# Mutating a nanobody against a PARP-type domain

The starting design is a nanobody that rests all three of its binding loops on a largely hydrophobic, partly helical surface of a PARP-type domain-containing protein from unclassified Candidatus Rokubacteria.

Target sequence, possibly one domain of the protein: MDLQALLLLIRDKLQDGRLPYESIARVWSSPSDGETCDACETRIAKDQSVTEVTLAGDSRGGAAIPFHVVCFQLWDAERRAV

Starting nanobody: QVQLQESGGGLVQPGGSLRLSCAASGSVSNIYAVGWYRQTPGNQRELVATIWYNGSTKYADSLKGRFTISRENAENTVYLQMNSLKPEDTAIYYCKYALLQPDLNLADYWGQGTQVTVSS

A model of the two together, with the target as the first chain:
């Protein structure tokens, strides 16, 4: 997926509520265990890192949201551009 | 394949200015970020400035606003304006393009470097 397509997907998912606008409570990175990225909807390869986020609000019940490292950076930047 | 060409280095007196350019050619797409780095003999490359896909920038703390990174979108060219140059700025300056890959990793492409010498 190219950068422009990924940005459009993230913006669509922010607009329709599939990705949150809420502030981050915690963020951490670890080796991937094959999680699926919440932004791009593809598996994070086990030789990559996963960035996981919990929200300050309660919309996801405190569940960690997994991202590719780049997808996290894009989502974080796009949600702040109000 | 991506090829990078730095230019604009040279010899300058303390207090002087230089403008470095980094032109990217070839299959240049999906530019996530571009950075300038510098290296002195016996030391690791250190980050000088970064510009991201959205135009945001960050600079090494030690520069104190003396350097400005900018990008010309039409030509895939990134600039580093260097003002109030000091002898400690003497280094080889490298540009790096980070391109987004289909697997969502970044691929780094480095230039060959341009020498900046600030000497009294």
């Amino acid at each position: 997926m190219d950068l422009q397509a990924l940005l459009l997907l993230i913006r669509d998912k922010l607009q329709d509520g599939r990705l949150p606008y809420e502030s981050i409570a915690r963020v951490w990175s670890s080796p991937s265990d094959g999680e699926t990225c919440d932004a791009c909807e593809t598996r994070i390869a086990k030789d990559q890192s996963v960035t996981e986020v919990t929200l300050a609000g309660d919309s996801r019940g405190g569940a960690a949201i997994p991202f590719h490292v780049v997808c996290f950076q894009l989502w974080d930047a796009e949600r702040r551009a109000v | 394949q991506v090829q990078l060409q730095e230019s604009g280095g040279g010899l300058v007196q303390p207090g002087g200015s230089l403008r470095l350019s980094c032109a990217a050619s070839g299959s240049v797409s999906n530019i996530y970020a571009v950075g300038w780095y510098r290296q002195t003999p016996g030391n690791q490359r250190e980050l000088v400035a970064t510009i991201w896909y959205n135009g945001s920038t960050k600079y090494a703390d030690s520069l104190k606003g003396r350097f400005t990174i900018s990008r010309e979108n039409a030509e895939n060219t990134v600039y580093l304006q260097m003002n109030s140059l000091k002898p400690e700025d003497t280094a080889i300056y490298y540009c790096k393009y980070a391109l987004l890959q289909p697997d969502l990793n970044l691929a780094d492409y480095w230039g060959q470097g341009t020498q900046v010498t600030v000497s009294s």

Numbering is sequential along each chain, with no antibody scheme applied. The nanobody's Asn30 and Tyr32 in CDR1, Tyr53 in CDR2, and Leu100 and Leu106 in CDR3 gather around the target's Leu3, Val70 and Leu74. CDR3 also reaches the target's Cys40, Gln48 and His68. All structures here are modeled, and every effect on binding is an estimate that no experiment has checked.

## Tyrosine in place of Leu100

What does an aromatic ring do at this CDR3 position? Predicted affinity decreases sharply. Leu100 lies against the target's Leu3 and Val70, whereas the tyrosine design cannot be placed reliably. The larger, hydroxyl-bearing ring may fit poorly between these nonpolar side chains.

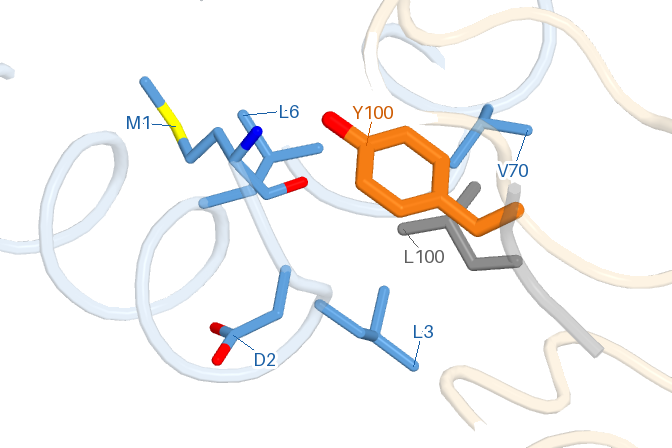
Tyrosine (orange) in place of Leu100 (gray), with target Met1, Asp2, Leu3, Leu6 and Val70 in blue. The close-ups each come from a single predicted structure, whose polar contacts are dashed; some don't hold up in repeat predictions, and the text doesn't count them.

## Glycine in place of Asn105

Does this CDR3 position need a side chain? With glycine, predicted affinity decreases greatly. Asn105 touches and hydrogen-bonds to the target's Gln48, and the new design has no dependable placement. Glycine removes the contacting atoms and may also loosen the loop.

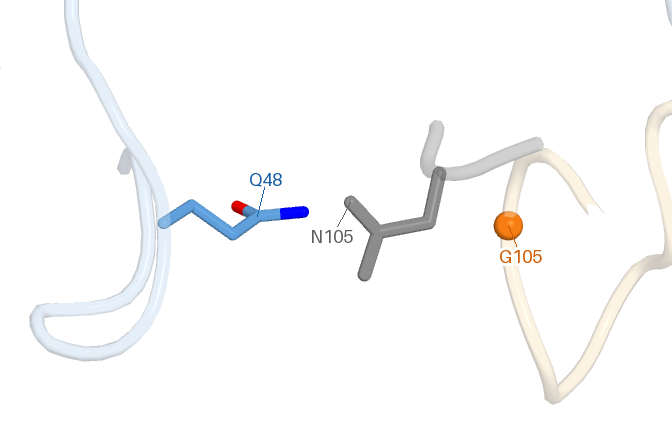
Glycine in place of Asn105, laid onto the earlier pose, with target Gln48.

## Tyrosine in place of Asn30

How does CDR1 respond to a larger residue here? The result is a large decrease in predicted affinity. Asn30 sits against the target's Asp2 and Leu3 and hydrogen-bonds to the Leu3 backbone. The tyrosine design's orientation is uncertain, but a long ring probably cannot reproduce the short amide's close approach.

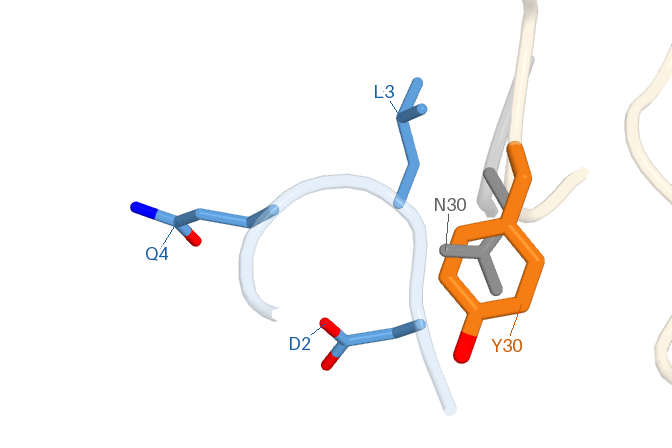
Tyrosine in place of Asn30, with target Asp2, Leu3 and Gln4.

## Glutamate in place of Leu106

What follows from a negative charge at this point in CDR3? Predicted affinity decreases steeply. Leu106 covers the target's Val70, and with glutamate no convincing arrangement emerges. Valine offers a carboxylate nothing to replace the water it would shed, a likely source of the penalty.

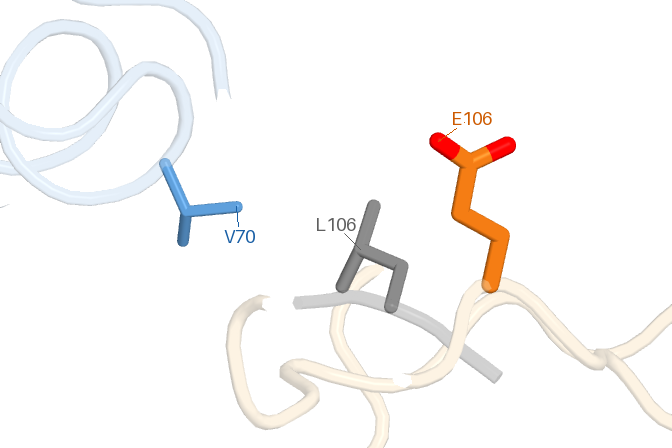
Glutamate in place of Leu106, laid onto the earlier pose, with target Val70.

## Lysine in place of Tyr32

How does a flexible, positive side chain compare with this CDR1 ring? It decreases predicted affinity by a wide margin. Tyr32 contacts the target's Val70 and hydrogen-bonds to its Gln73, while the lysine design has no trustworthy pose. Losing the flat ring and bringing charge to a nonpolar patch could both contribute.

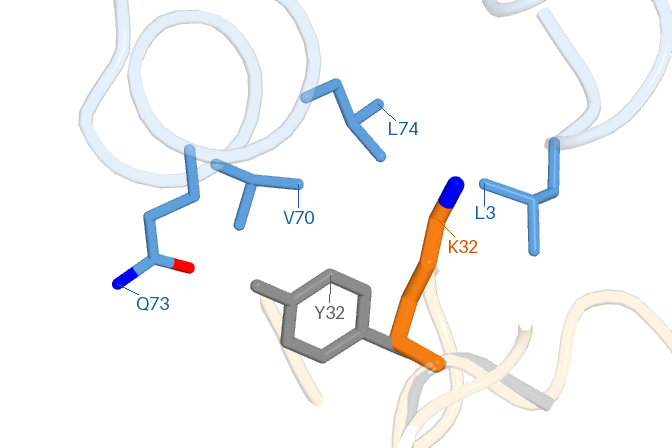
Lysine in place of Tyr32, laid onto the earlier pose, with target Leu3, Val70, Gln73 and Leu74.

## Tyrosine in place of Asp103

What happens when this small CDR3 acid becomes aromatic? Predicted affinity decreases. Asp103 hydrogen-bonds to the target's Gln48 through its backbone, as tyrosine could in principle. The new complex is too uncertain to reveal a cause, and the starting design remains the running best.

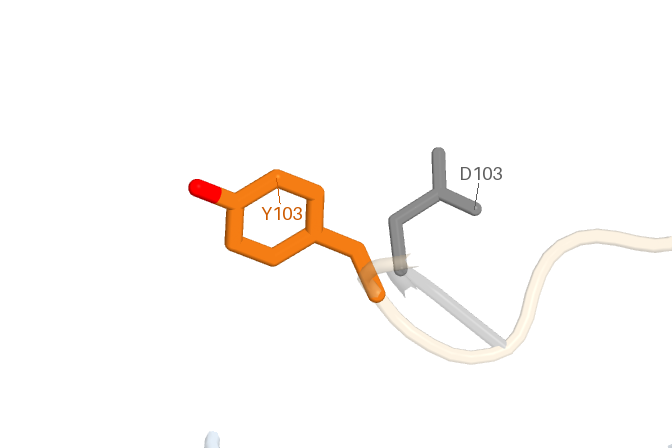
Tyrosine in place of Asp103, with no target residue close enough to draw.

## Serine in place of Asn105

How does a shorter polar side chain fare in CDR3? Predicted affinity increases, and this design becomes the running best. Asparagine's hydrogen bond to the target's Gln48 is gone, and serine only grazes that residue, so the contacts do not explain the gain. Serine may simply suit the loop's shape.

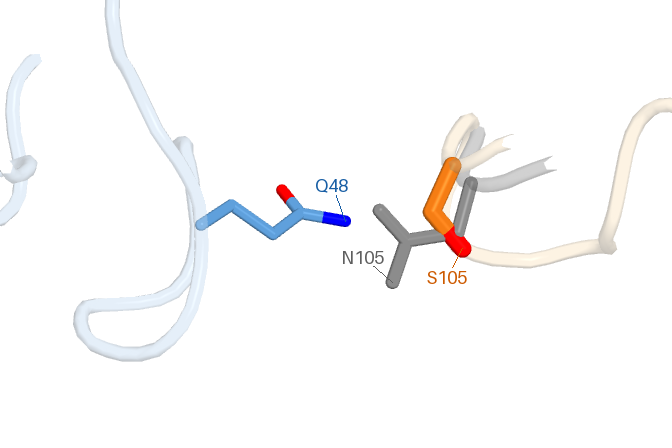
Serine in place of Asn105, with target Gln48.

## Phenylalanine in place of Tyr32

What is the hydroxyl on this CDR1 ring worth? Removing it increases predicted affinity, so Phe32 joins Ser105 in the running best. Both rings lie against the target's Val70, Gln73 and Leu74, and only the hydrogen bond to Gln73 disappears. That bond may not repay the cost of taking the hydroxyl out of water. Together with the lysine result, this suggests that the nonpolar ring is what counts.

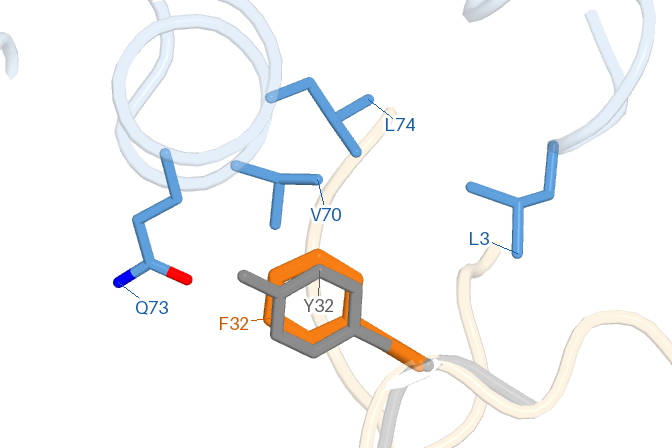
Phenylalanine in place of Tyr32, with target Leu3, Val70, Gln73 and Leu74.

## Proline in place of Asp103

What does stiffening the CDR3 backbone do? It brings a large decrease in predicted affinity. Both residues make the backbone hydrogen bond to the target's Gln48, so the contacts give no explanation. Proline's restricted geometry could strain the loop.

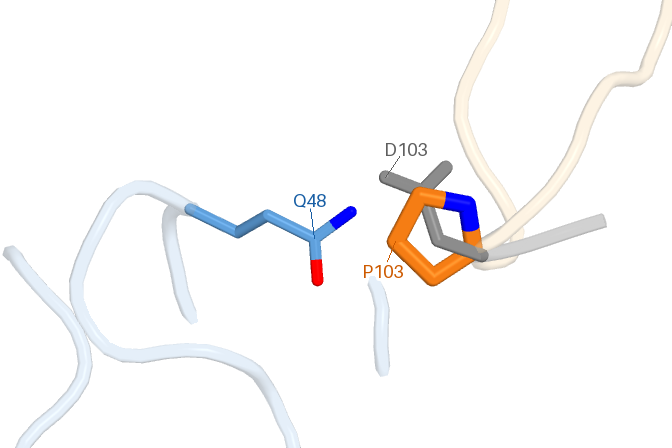
Proline in place of Asp103, with target Gln48.

## Leucine in place of Asp103

Does a branched hydrophobic residue suit the same position? Predicted affinity decreases. The backbone bond to the target's Gln48 persists, and the nanobody's Leu104 gains contact with target Leu6, but its Phe32 loses target Val70. These shifts suggest that residue 103 influences how the loops settle.

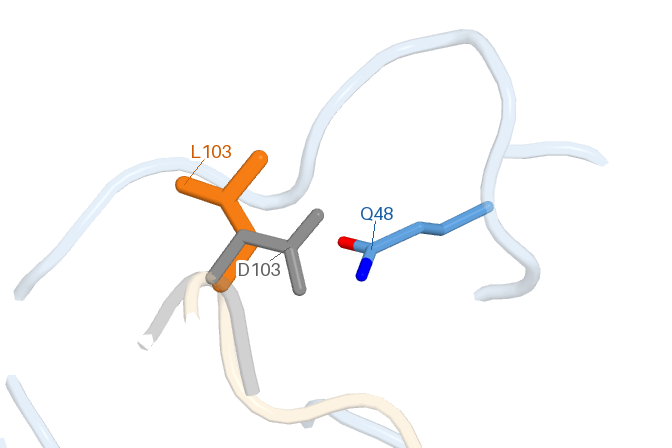
Leucine in place of Asp103, with target Gln48.

## Phenylalanine in place of Leu100

How does a ring without a hydroxyl behave at this CDR3 site? Predicted affinity decreases greatly. Leucine's fit against the target's Leu3 and Val70 gives way to an unresolved pose. Since tyrosine fares similarly, ring size or shape is a likelier problem than polarity.

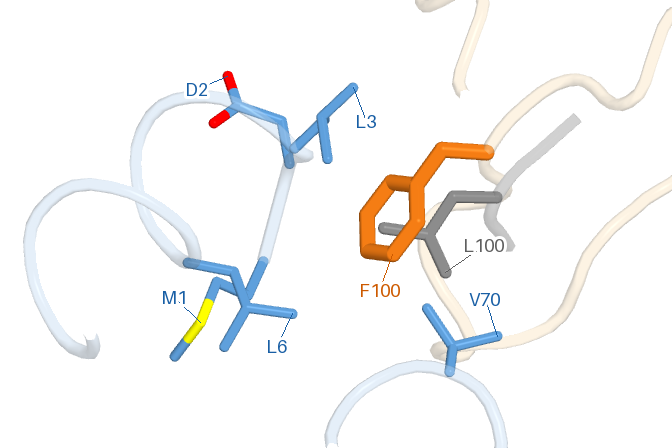
Phenylalanine in place of Leu100, with target Met1, Asp2, Leu3, Leu6 and Val70.

## Histidine in place of Leu106

What does a polar ring offer here in CDR3? The mutation decreases predicted affinity. Like leucine, histidine touches the target's Val70. Elsewhere, the nanobody's Phe32 reaches target Leu3 and its Trp52 and Tyr53 reach target Ala77, while its Asn30 loses target Asp2. Added contacts need not improve a design: as with glutamate, a polar group is probably a poorer partner for valine.

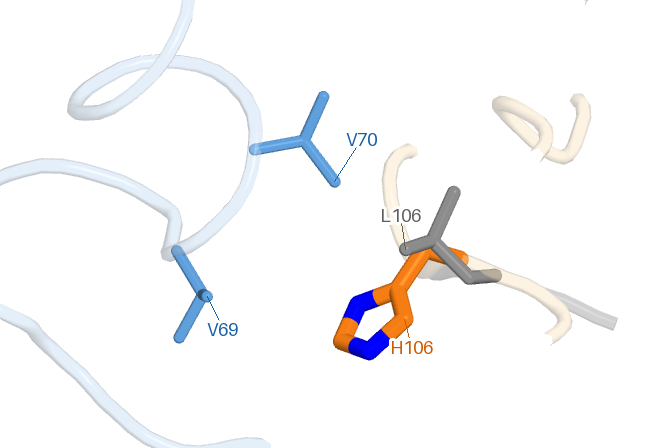
Histidine in place of Leu106, with target Val69 and Val70.

## Asparagine in place of Leu104

How does an amide compare with this similarly sized CDR3 leucine? Predicted affinity decreases. Leucine contacts the target's Cys40 and His68, whereas asparagine contacts His68 and Cys71. The nanobody's Pro102 also gains a backbone-to-backbone hydrogen bond with target Met1, which apparently does not make up for the lost hydrophobic surface.

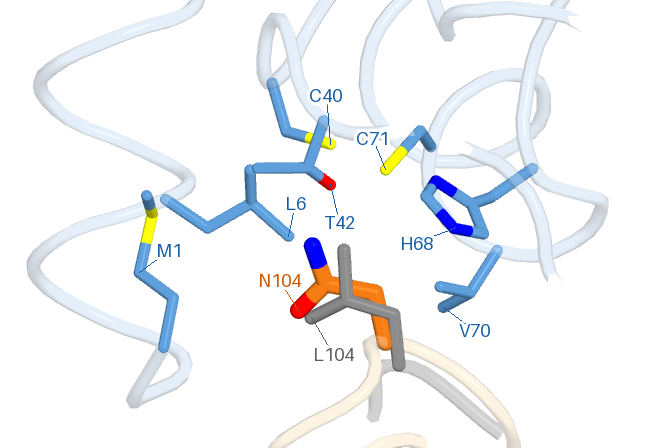
Asparagine in place of Leu104, with target residues including Met1, Cys40, His68 and Cys71.

## Glycine in place of Ser105

Does it matter if this small CDR3 side chain goes altogether? Without it, predicted affinity decreases. Serine and glycine both merely brush the target's Gln48, so contacts do not distinguish them. Extra backbone freedom would account for both glycine designs at this position.

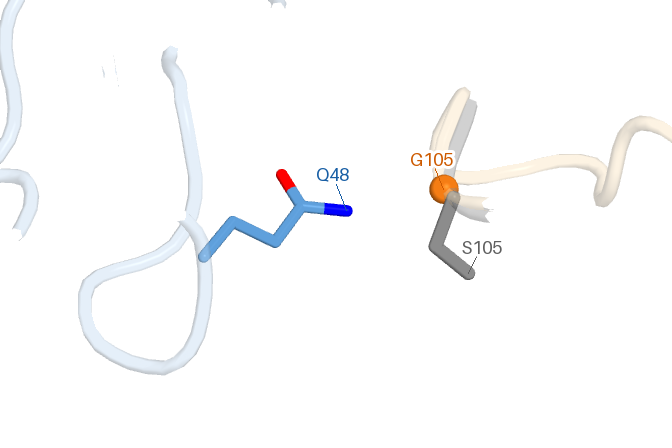
Glycine in place of Ser105, with target Gln48.

## Asparagine in place of Tyr53

What comes of exchanging this CDR2 ring for a small amide? A steep decrease in predicted affinity follows. In the running best, Tyr53 leans on the target's Leu7 and Leu74. The new design sits differently, with Asn53 touching the target's Trp28 and Ser29 and hydrogen-bonding to the latter. The move suggests that the ring helps hold the original orientation.

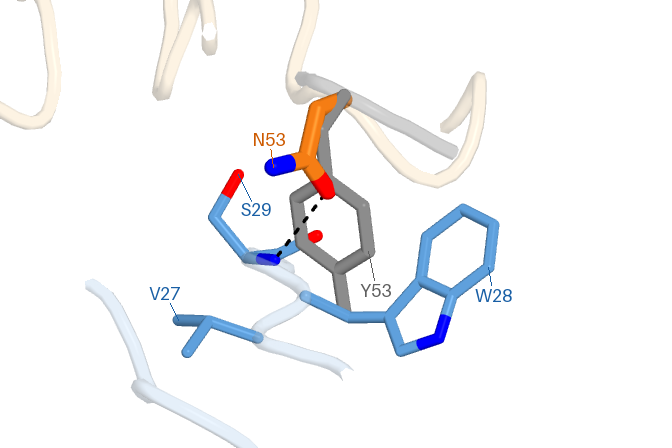
Asparagine in place of Tyr53, with the old binder laid onto the new pose beside target Val27, Trp28 and Ser29.

## Tyrosine in place of Asn54

What does the opposite exchange do one position along CDR2? Predicted affinity increases, and Tyr54 is carried into the running best. Asn54 scarcely reaches the target's Ala77, while tyrosine rests on both Leu74 and Ala77, plausibly covering more nonpolar helix surface. The nanobody's Tyr53 gives up target Leu74, its Phe32 gains target Leu3, and its Ser105 settles against target Gln48.

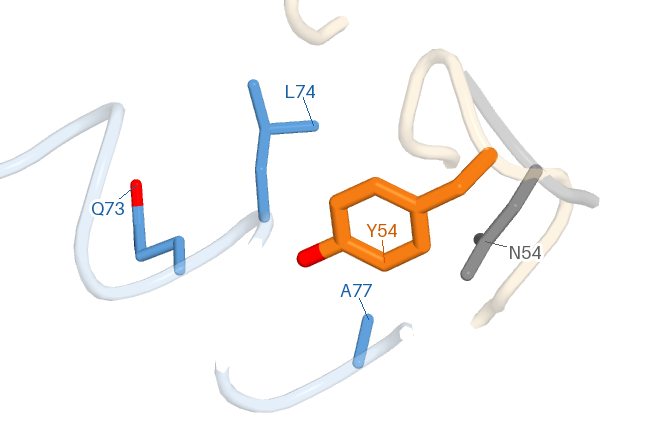
Tyrosine in place of Asn54, with target Gln73, Leu74 and Ala77.

## Tyrosine in place of Leu100, alongside Phe32, Tyr54 and Ser105

How does this CDR3 mutation fare in its new surroundings? Predicted affinity again decreases sharply. Leucine contacts the target's Leu3 and Val70, but the tyrosine design takes another orientation, with the ring against the target's Leu7, Leu74, Ala77 and Glu78 and hydrogen-bonded to Glu78. This fits the idea that the original site lacks room for a ring.

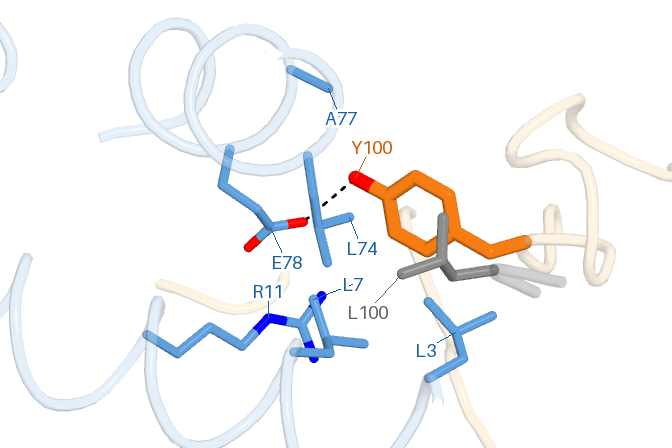
Tyrosine in place of Leu100, with the old binder laid onto the new pose beside target residues including Leu7, Leu74, Ala77 and Glu78.

## Proline in place of Asp103, alongside Tyr54

Does the altered CDR2 change the response to proline in CDR3? The decrease in predicted affinity is large once more. Asp103 makes its backbone bond to the target's Gln48, while this proline design cannot be positioned with confidence. Loop strain remains a possible cause.

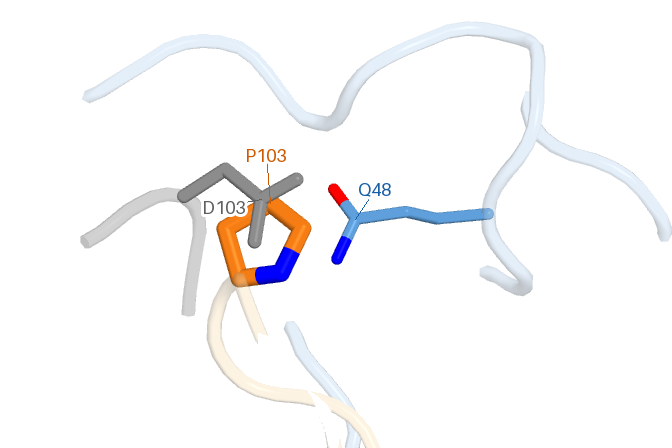
Proline in place of Asp103, with target Gln48.

## Isoleucine in place of Tyr53

How does an aliphatic side chain compare with this CDR2 ring? Predicted affinity decreases, leaving the running best unchanged. Either residue touches the target's Leu3, but with isoleucine the nanobody's Phe32 loses target Leu3 and its Ser105 eases off target Gln48. As the asparagine design also suggests, Tyr53 may help seat the whole interface.

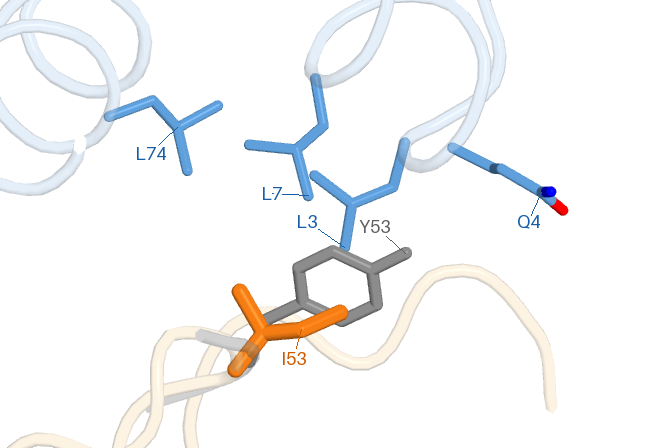
Isoleucine in place of Tyr53, with target Leu3, Gln4, Leu7 and Leu74.

## Phe32, Tyr54 and Ser105 together

The best design overall has phenylalanine in place of Tyr32, tyrosine in place of Asn54 and serine in place of Asn105. Its predicted affinity increases greatly over the start, although confidence in the modeled interface is moderate.

Final nanobody: QVQLQESGGGLVQPGGSLRLSCAASGSVSNIFAVGWYRQTPGNQRELVATIWYYGSTKYADSLKGRFTISRENAENTVYLQMNSLKPEDTAIYYCKYALLQPDLSLADYWGQGTQVTVSS

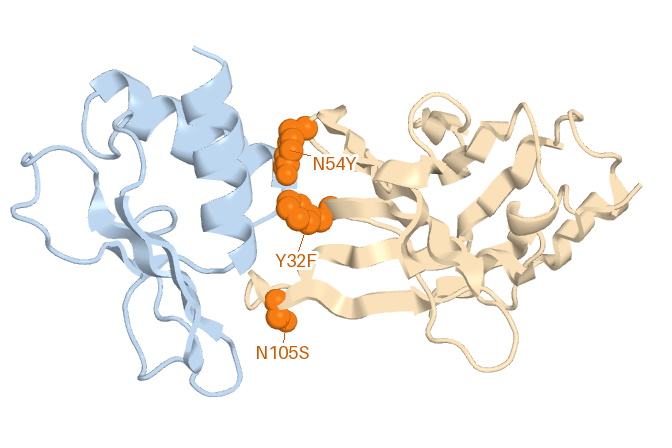
The final complex, with the target in pale blue, the nanobody in pale orange and the side chains that differ from the start as orange spheres.

The predictions favor a binder that covers the target's Leu3, Val70, Leu74 and Ala77 with well-fitted, largely nonpolar side chains. On the nanobody, that means phenylalanine at 32, tyrosines at 53 and 54, and leucines at 100 and 106, with another leucine at 104 facing the target's Cys40 and His68. Small polar residues are favored around this core: Asn30 for the backbone of target Leu3, and Asp103 and Ser105 beside target Gln48.

The predictions disfavor rings at nanobody position 100, tyrosine at 30, lysine at 32, smaller side chains at 53, and polar or charged replacements at 104 and 106. They also argue against glycine at 105 and against bulky residues or, especially, proline at 103. On this surface, fit and loop shape appear to matter more than the number of hydrogen bonds.